The target was a DUF2190 family protein from Pseudomonadota: MKNFVQHGATVTVTAPEDVLSGDGVLVGSLFGVSASDATAGAEVEVVTQGVFDITKSTSAFTQGQKVYWAAASKNVTGTASGNILIGVAVAAAASGDATARVRLNGSF

The starting nanobody, numbered sequentially along the chain: QLQLVESGGGLVQAGGSMRLSCAASGSVAKAYMGWHRQAPGKQRELVAAIRGDHLQYDDSVKGRFTISRDNTKNTVYLQMNSLKVEDTAVYYCARHDLGYKRESYWGQGTQVTVSS

Structure prediction before any mutation:
């Protein structure tokens, strides 16, 4: 297949800031979970599909709830306003939990 | 095996200050490290977290508590100022895996008691 570049589940982006493996990364409308550490301006692979444990706001989530990436806070929130829809919580997460388990929707 | 050991807890009067320490057996520089607390009859809740240069605080402690780390000592700190009776809890140090991993690692906890 001569015009194939790569599977769309993982894409290379220019890191918009220093990132660590497991961070949520937002570039424009593209959201993914970083596969490695990278300094700002370096290329990094981000995974756009799958289920991940991601840093969470202090609010509680219910199973199946829509969740959004809050870029300023670098965490997943249940608040839609000002934030980017990235998927759903696949399990409930208490307000005191440090992470939420999120299935990424793969949308841009 | 990662080990986390909290210290620095005790009794303090309301309005006072206290610093908790969490010594880790491994590097904390790139880890998602957090302080959690559990008051009697309540669920354990996240108080503060640090990951790289990013800091996160529960709203109830913003402006009063500061999380920091010393990468040379593999130690995470929680500086607690302007303590209130409602801050009374067992405080736990934790490391949380992100991405594909599904594990959190917890210390034994240290009691903080704030008297009026």
């Amino acid at each position: 297949m001569k015009n194939f570049v790569q599977h769309g589940a993982t894409v290379t982006v220019t890191a918009p800031e220093d990132v660590l493996s497991g961070d949520g990364v937002l570039v424009g409308s593209l959201f993914g979970v970083s596969a490695s550490d990278a300094t700002a301006g370096a290329e990094v692979e981000v995974v756009t599909q799958g289920v991940f444990d991601i840093t969470k706001s202090t609010s509680a989530f219910t199973q199946g709830q829509k969740v959004y990436w809050a870029a300023a806070s670098k965490n997943v929130t249940g608040t839609a306003s000002g934030n980017i829809l990235i998927g759903v919580a696949v399990a409930a997460a208490a307000s005191g939990d440090a992470t939420a388990r999120v299935r990424l929707n793969g949308s841009f | 095996q990662l080990q986390l050991v909290e210290s620095g807890g005790g009794l303090v009067q309301a309005g006072g200050s206290m610093r908790l320490s969490c010594a880790a057996s491994g590097s904390v520089a790139k880890a998602y490290m957090g302080w959690h607390r559990q008051a009697p009859g309540k669920q354990r809740e996240l108080v503060a977290a640090i990951r790289g240069d990013h800091l996160q605080y529960d709203d109830s402690v913003k402006g009063r508590f500061t999380i920091s780390r010393d990468n040379t000592k593999n130690t995470v700190y929680l500086q607690m100022n302007s303590l209130k009776v409602e801050d009374t809890a067992v405080y736990y140090c934790a490391r949380h895996d992100l991405g594909y991993k599904r594990e959190s690692y917890w210390g034994q906890g240290t009691q903080v008691t704030v008297s009026s």

Every structure and binding effect described here was computed, not measured.

## Mutant 1

Under Q56V/K101R/E103W, predicted binding was worse. Binder Gln56 had hydrogen-bonded to the backbone of target Lys56, which a valine side chain cannot do, while binder Lys101 and Glu103 had made little or no contact. No reliable pose emerged, and the starting sequence remained the working design.

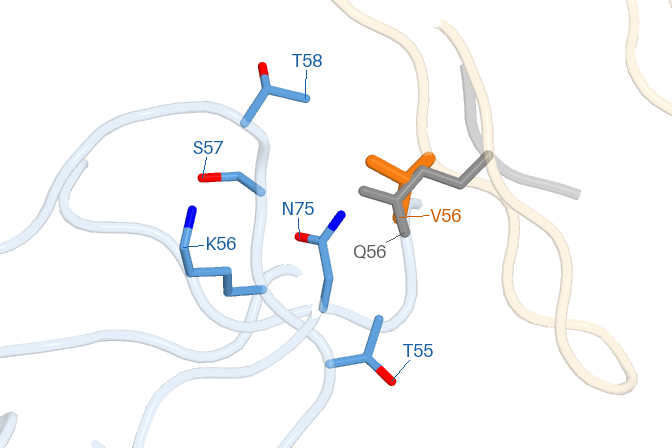
Q56V near target Lys56 and Thr58, with the old side chain gray, the new one orange and target residues blue. Dashes in these pictures mark polar contacts in a single prediction; only those that persist from model to model count as bonds in the text.

## Mutant 2

Following Q56V/E103W, the modelled complex was less stable. Its pose was again uncertain, so keeping binder Lys101 did not rescue the other two edits, and they were dropped.

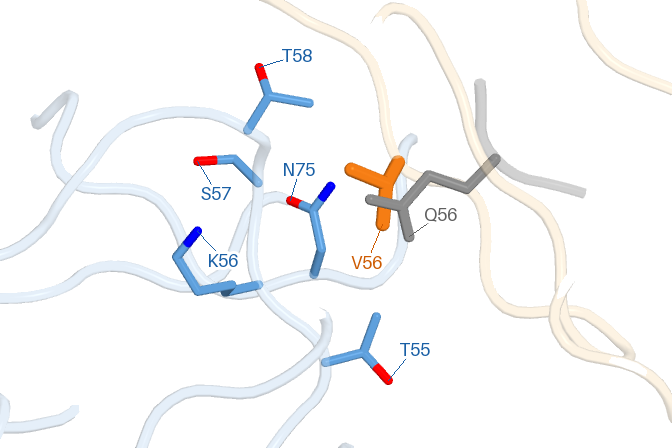
Q56V beside target Lys56, Ser57 and Thr58.

## Mutant 3

H96W/K101R/E103W brought a large predicted gain in complex formation and became the working design. In CDR3, His96 had rested against target Ala98 alone. In the shifted pose, Trp96 covered target Asp97 and Ala98 and hydrogen-bonded to Thr99. Binder Trp103, replacing an unengaged glutamate, also met target Ala98 and bonded to the Gly96 backbone. Tryptophan's broad ring and NH donor plausibly suited this patch of small residues.

Binder Arg101 bonded to the target's Ala92 backbone and lay against target Arg101 despite their like charges. Elsewhere, binder His54 gained target Asp23, while binder Leu98 left target Ile54 and Thr55. No single edit could be credited.

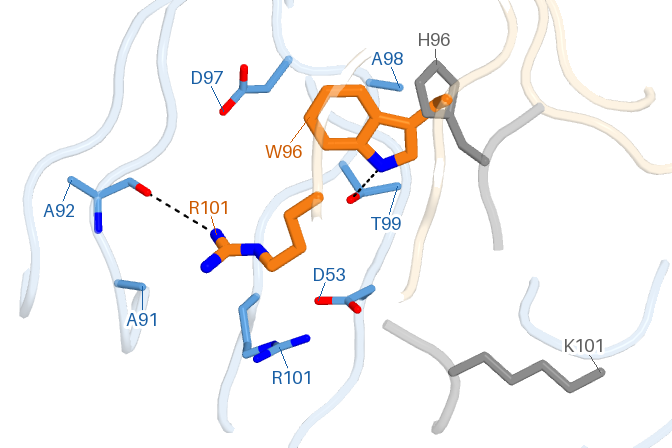
H96W and K101R with target Ala92, Asp97, Ala98, Thr99 and Arg101.

## Mutant 4

For the binder carrying R51F/H54D, predicted association was strongly disfavored relative to the working design. Binder Arg51 had formed a salt bridge with target Asp23, and binder His54 a hydrogen bond. The discarded mutant could not be placed reliably, but removing a cation and adding an anion beside that aspartate probably hurt.

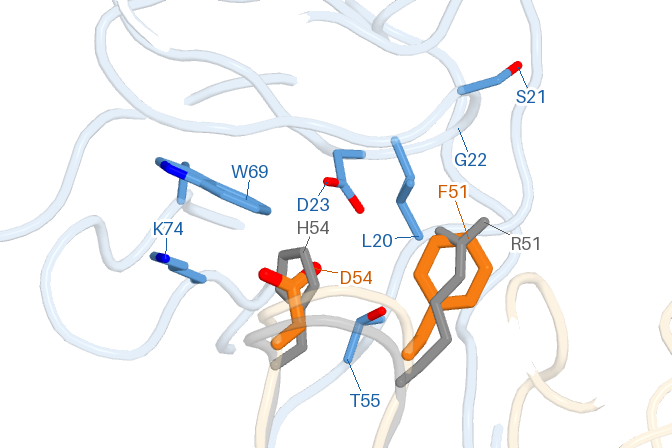
R51F and H54D near target Leu20, Asp23 and Lys74.

## Mutant 5

When L98H/R101K was introduced, the computed verdict was severe impairment, and the edits were dropped. Binder Leu98 had touched target Asp53, and binder Arg101 had bonded to target Ala92. Lysine keeps the charge but lacks arginine's flat, multi-donor tip, a possible cause that no dependable pose was available to check.

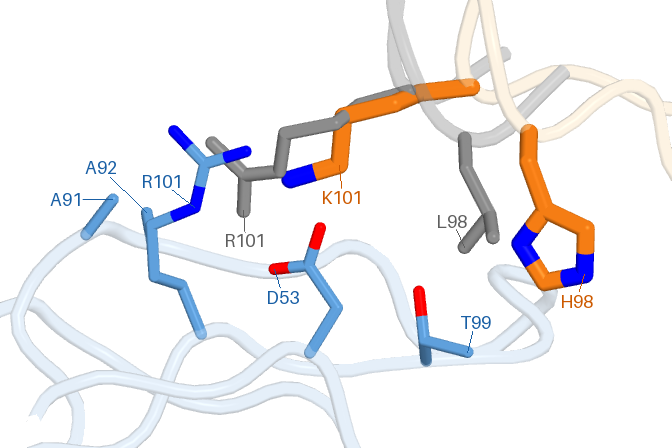
L98H and R101K near target Asp53, Ala92 and Arg101.

## Mutant 6

Under L98V/R101L, predicted binding was far worse, so the working design stood. The pose was unresolved, though valine shortens the reach toward target Asp53, and leucine cannot replace arginine's hydrogen bond to target Ala92.

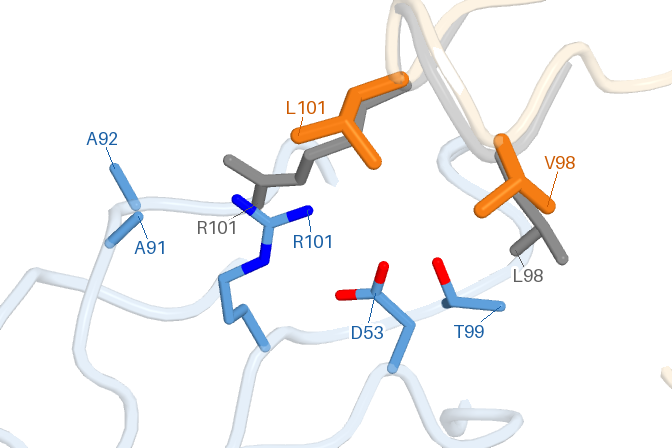
L98V and R101L laid onto the earlier design's pose, near target Asp53, Ala92 and Arg101.

## Mutant 7

Following Y32L/Q56L/Y57H, the modelled complex was less stable, and nothing was kept. Binder Tyr32 had spanned target Thr55, Ala98 and Thr99, whereas leucine reached only Ala98. Binder Leu56 traded glutamine's backbone hydrogen bonds for packing against target Ser57 and Thr58, and binder position 57 lost a marginal contact. Losing the broad ring at 32 was a plausible cost.

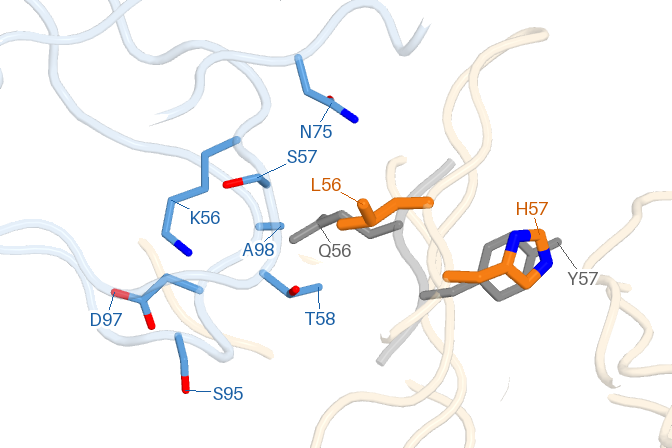
Q56L and Y57H beside target Lys56, Ser57 and Thr58.

## Mutant 8

K30Y/Q56Y caused a large predicted loss in complex formation and was set aside. Binder Lys30 had paired with target Asp37, and binder Gln56 had bonded to the backbone of target Lys56 and Asp97. Tyrosine cannot keep that salt bridge, but without a trustworthy pose the cause stayed uncertain.

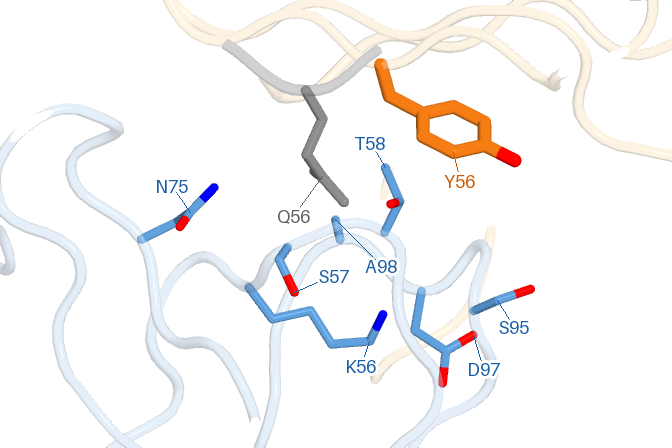
Q56Y near target Lys56, Thr58 and Asp97.

## Mutant 9

For the binder carrying L55Q/W96H/L98R, computed association was weaker than for the working design, which was retained. Binder position 55 lost its backbone bond to target Asn75, and binder His96 lacked tryptophan's bond to target Thr99. The pose moved, and binder Arg98 paired with target Asp37 while binder Lys30 let go of it, so the new salt bridge merely replaced an old one.

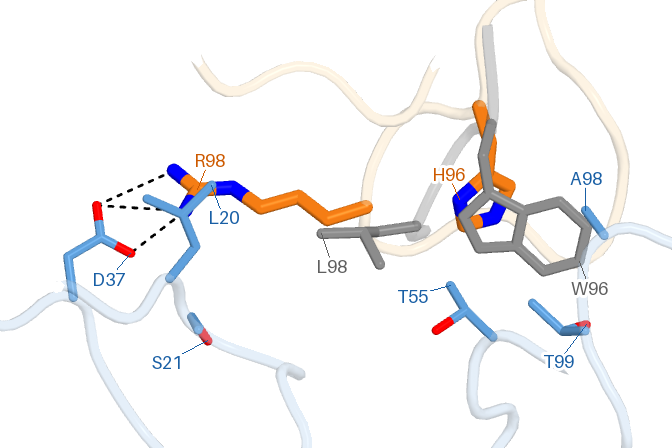
W96H and L98R near target Leu20, Asp37 and Thr99, with the old binder laid onto the new pose.

## Mutant 10

With W96V/L98D introduced, the prediction was a severe impairment, and neither edit stayed. Binder Val96 only grazed target Ala98, giving up tryptophan's hold on Asp97 and Thr99. Binder Asp98 lost leucine's contact with target Asp53, perhaps through repulsion between the two acids.

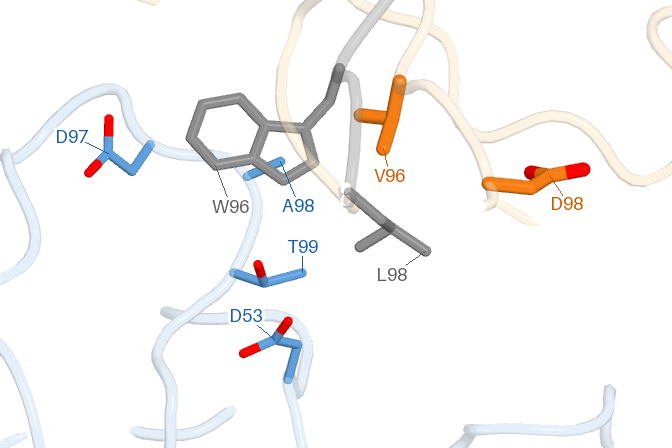
W96V and L98D with target Asp53, Asp97, Ala98 and Thr99.

## Mutant 11

Under H54R/Q56L/S104T, predicted binding was better, making this the working design. Binder Arg54 gave up histidine's hydrogen bonds but stayed against target Asp23 and Lys74, adding a salt bridge to Glu17 and a bond to the Gly24 backbone. A long cation seemed to suit this acidic patch, although it was not tested alone. Binder Leu56 again swapped hydrogen bonds for packing against target Ser57 and Thr58, and binder position 104 made no lasting contact before or after.

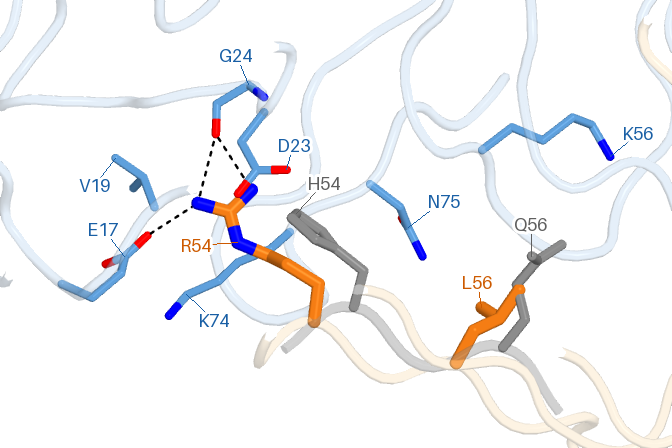
H54R and Q56L with target Glu17, Asp23, Gly24 and Lys56.

## Mutant 12

Following K30R/Y32F/R54N, the modelled complex was much less stable, and the edits were discarded. Binder Arg30 preserved lysine's contacts, while Phe32 kept its packing but lost the hydrogen bond to target Thr55. Binder Asn54 touched only target Lys74, so the vanished Glu17 salt bridge and Gly24 bond were likely contributors.

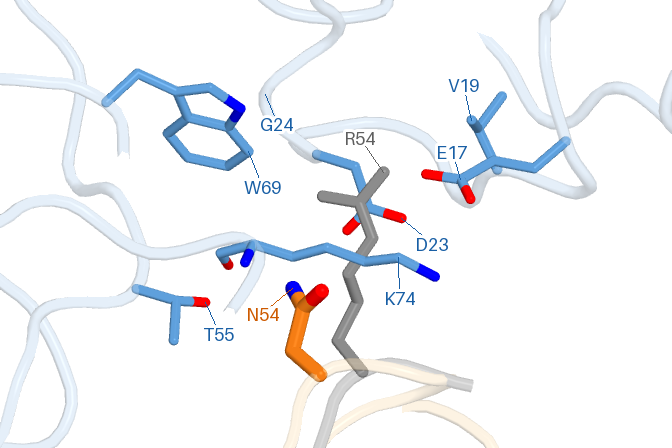
R54N near target Glu17, Gly24 and Lys74.

## Mutant 13

D53T/L56V gave a predicted gain in complex formation and became the working design. Binder Asp53 had sat near target Asp18, and threonine replaced that like-charge pairing with a hydrogen bond to the Asp18 backbone, a plausible source of the gain. Binder Val56 kept target Ser57 but lost Thr58. Valine had also appeared in Mutants 1 and 2, so its fate seemed to depend on the accompanying residues.

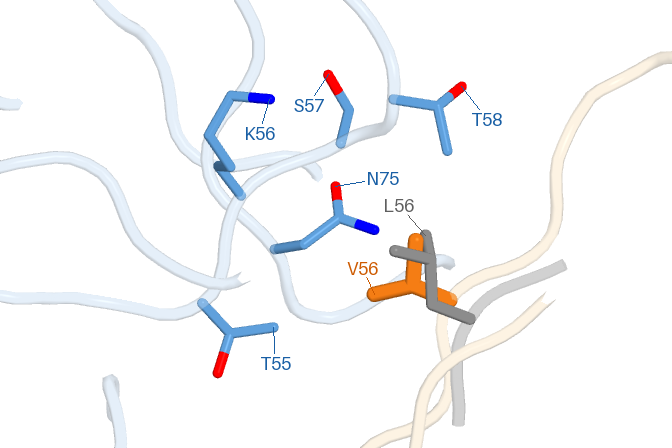
L56V beside target Ser57 and Thr58.

## Mutant 14

For the binder carrying W96L/R101Q, predicted association fell far below that of the working design, which stayed. The edits removed the ring covering target Asp97 and Ala98, its bond to Thr99, and the arginine lying against target Arg101. No credible pose showed which mattered more.

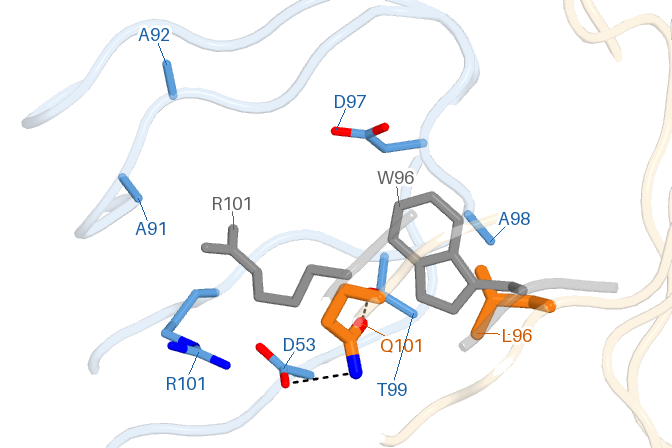
W96L and R101Q near target Asp97, Ala98, Thr99 and Arg101.

## Mutant 15

Once R51F/R54W/Y57Q was introduced, the computed verdict was heavy impairment, and it was rejected. Binder Phe51 still met target Leu20 but lost the Asp23 salt bridge and Ser21 backbone bond. Binder Trp54 abandoned target Glu17 for Thr55 and Ala98, while binder position 57 remained peripheral. Aromatic packing apparently could not replace the charge pairs.

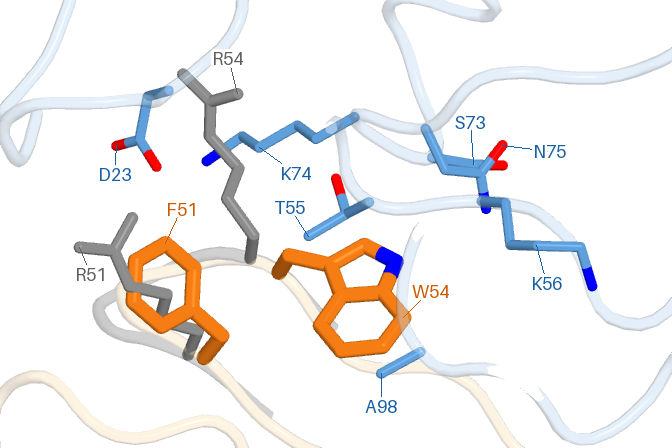
R51F and R54W with target Asp23, Thr55, Lys74 and Ala98.

## Mutant 16

Under R54I/W103H, predicted binding was far worse, and the working design was unchanged. Binder Ile54 retained only target Lys74, and binder His103 lost tryptophan's contacts with target Gly96 and Ala98. In the altered pose, binder Arg102 gained a salt bridge to target Asp53, evidently too little to compensate.

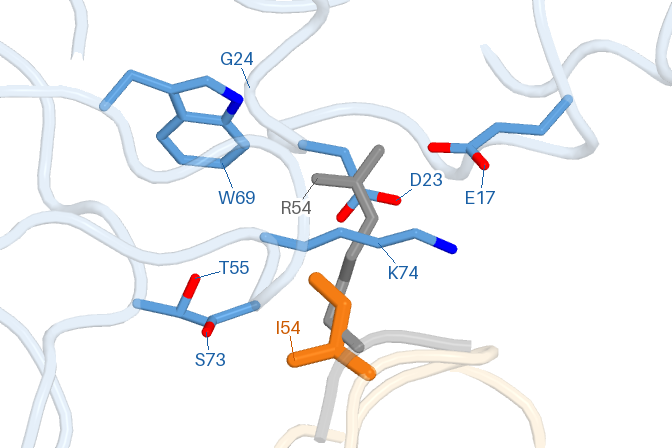
R54I near target Glu17, Asp23 and Lys74.

## Mutant 17

Following V56Q/W96H/R101K, the complex was predicted to be much less stable, so these reversions were dropped. No pose was convincing. Smaller side chains may have weakened the hold on target Asp97, Thr99 and Arg101, and the effect of replacing valine beside target Ser57 could not be separated.

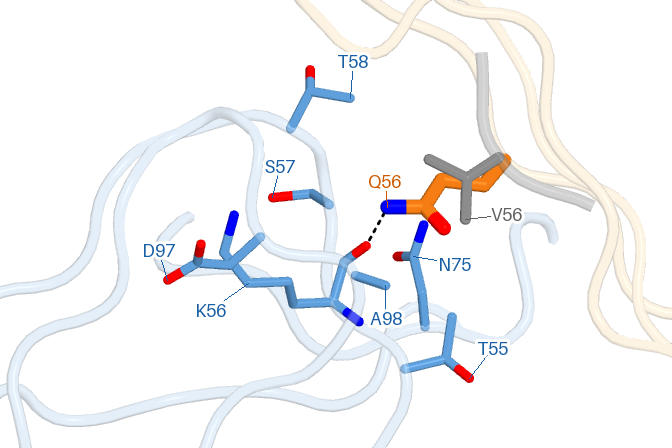
V56Q near target Lys56, Ser57 and Asp97.

## Mutant 18

L55S/R101E produced a predicted loss in complex formation and was not kept. Binder Glu101 formed a salt bridge with target Arg101 but also approached target Asp53, possibly exchanging one repulsion for another. Binder position 55 stayed marginal, and binder Thr53 lost its bond to target Asp18.

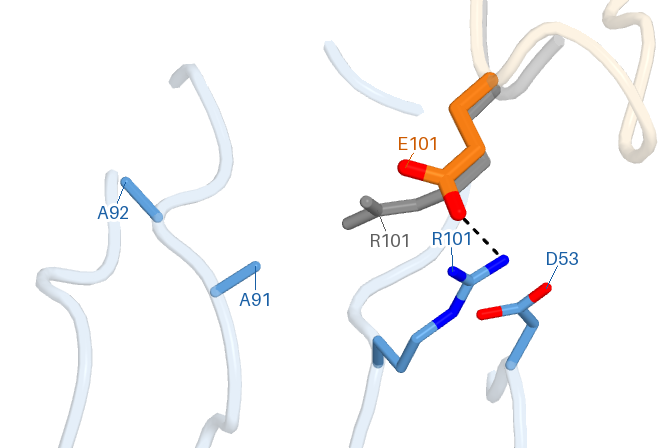
R101E with target Asp53 and Arg101.

## What the predictions favored

The best design was Mutant 13, predicted to bind far better than the start and carrying D53T/H54R/Q56V/H96W/K101R/E103W/S104T: QLQLVESGGGLVQAGGSMRLSCAASGSVAKAYMGWHRQAPGKQRELVAAIRGTRLVYDDSVKGRFTISRDNTKNTVYLQMNSLKVEDTAVYYCARWDLGYRRWTYWGQGTQVTVSS

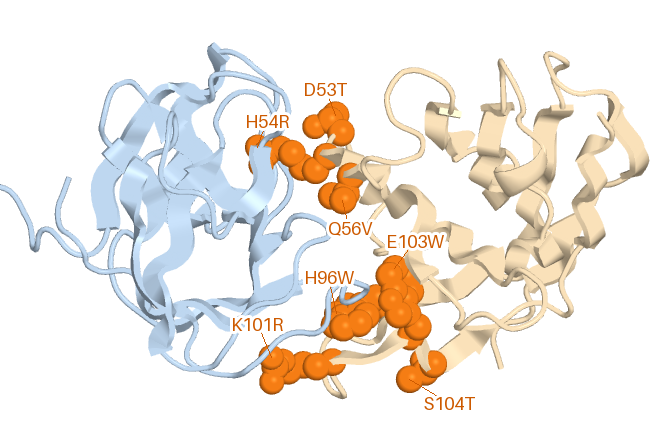
The final complex, with the target pale blue, the binder pale orange and side chains that differ from the start as orange spheres.

The predictions favored cations facing the target's acids: binder Lys30, Arg51 and Arg54 paired with target Asp37, Asp23 and Glu17, respectively, with neutral binder Thr53 beside target Asp18. They also favored large, hydrogen-bonding aromatics, binder Tyr32, Trp96 and Trp103, over the target's Gly96 to Thr99 stretch. Arginine was preferred at binder position 101 despite the neighboring like charge, and position 56 accepted leucine or valine in a suitable background.

The changes to avoid, judging from mutants that always combined edits, were shrinking those aromatics, putting neutral or acidic residues in place of the salt-bridging cations, and replacing binder Leu98 or Arg101, even when that created a new salt bridge.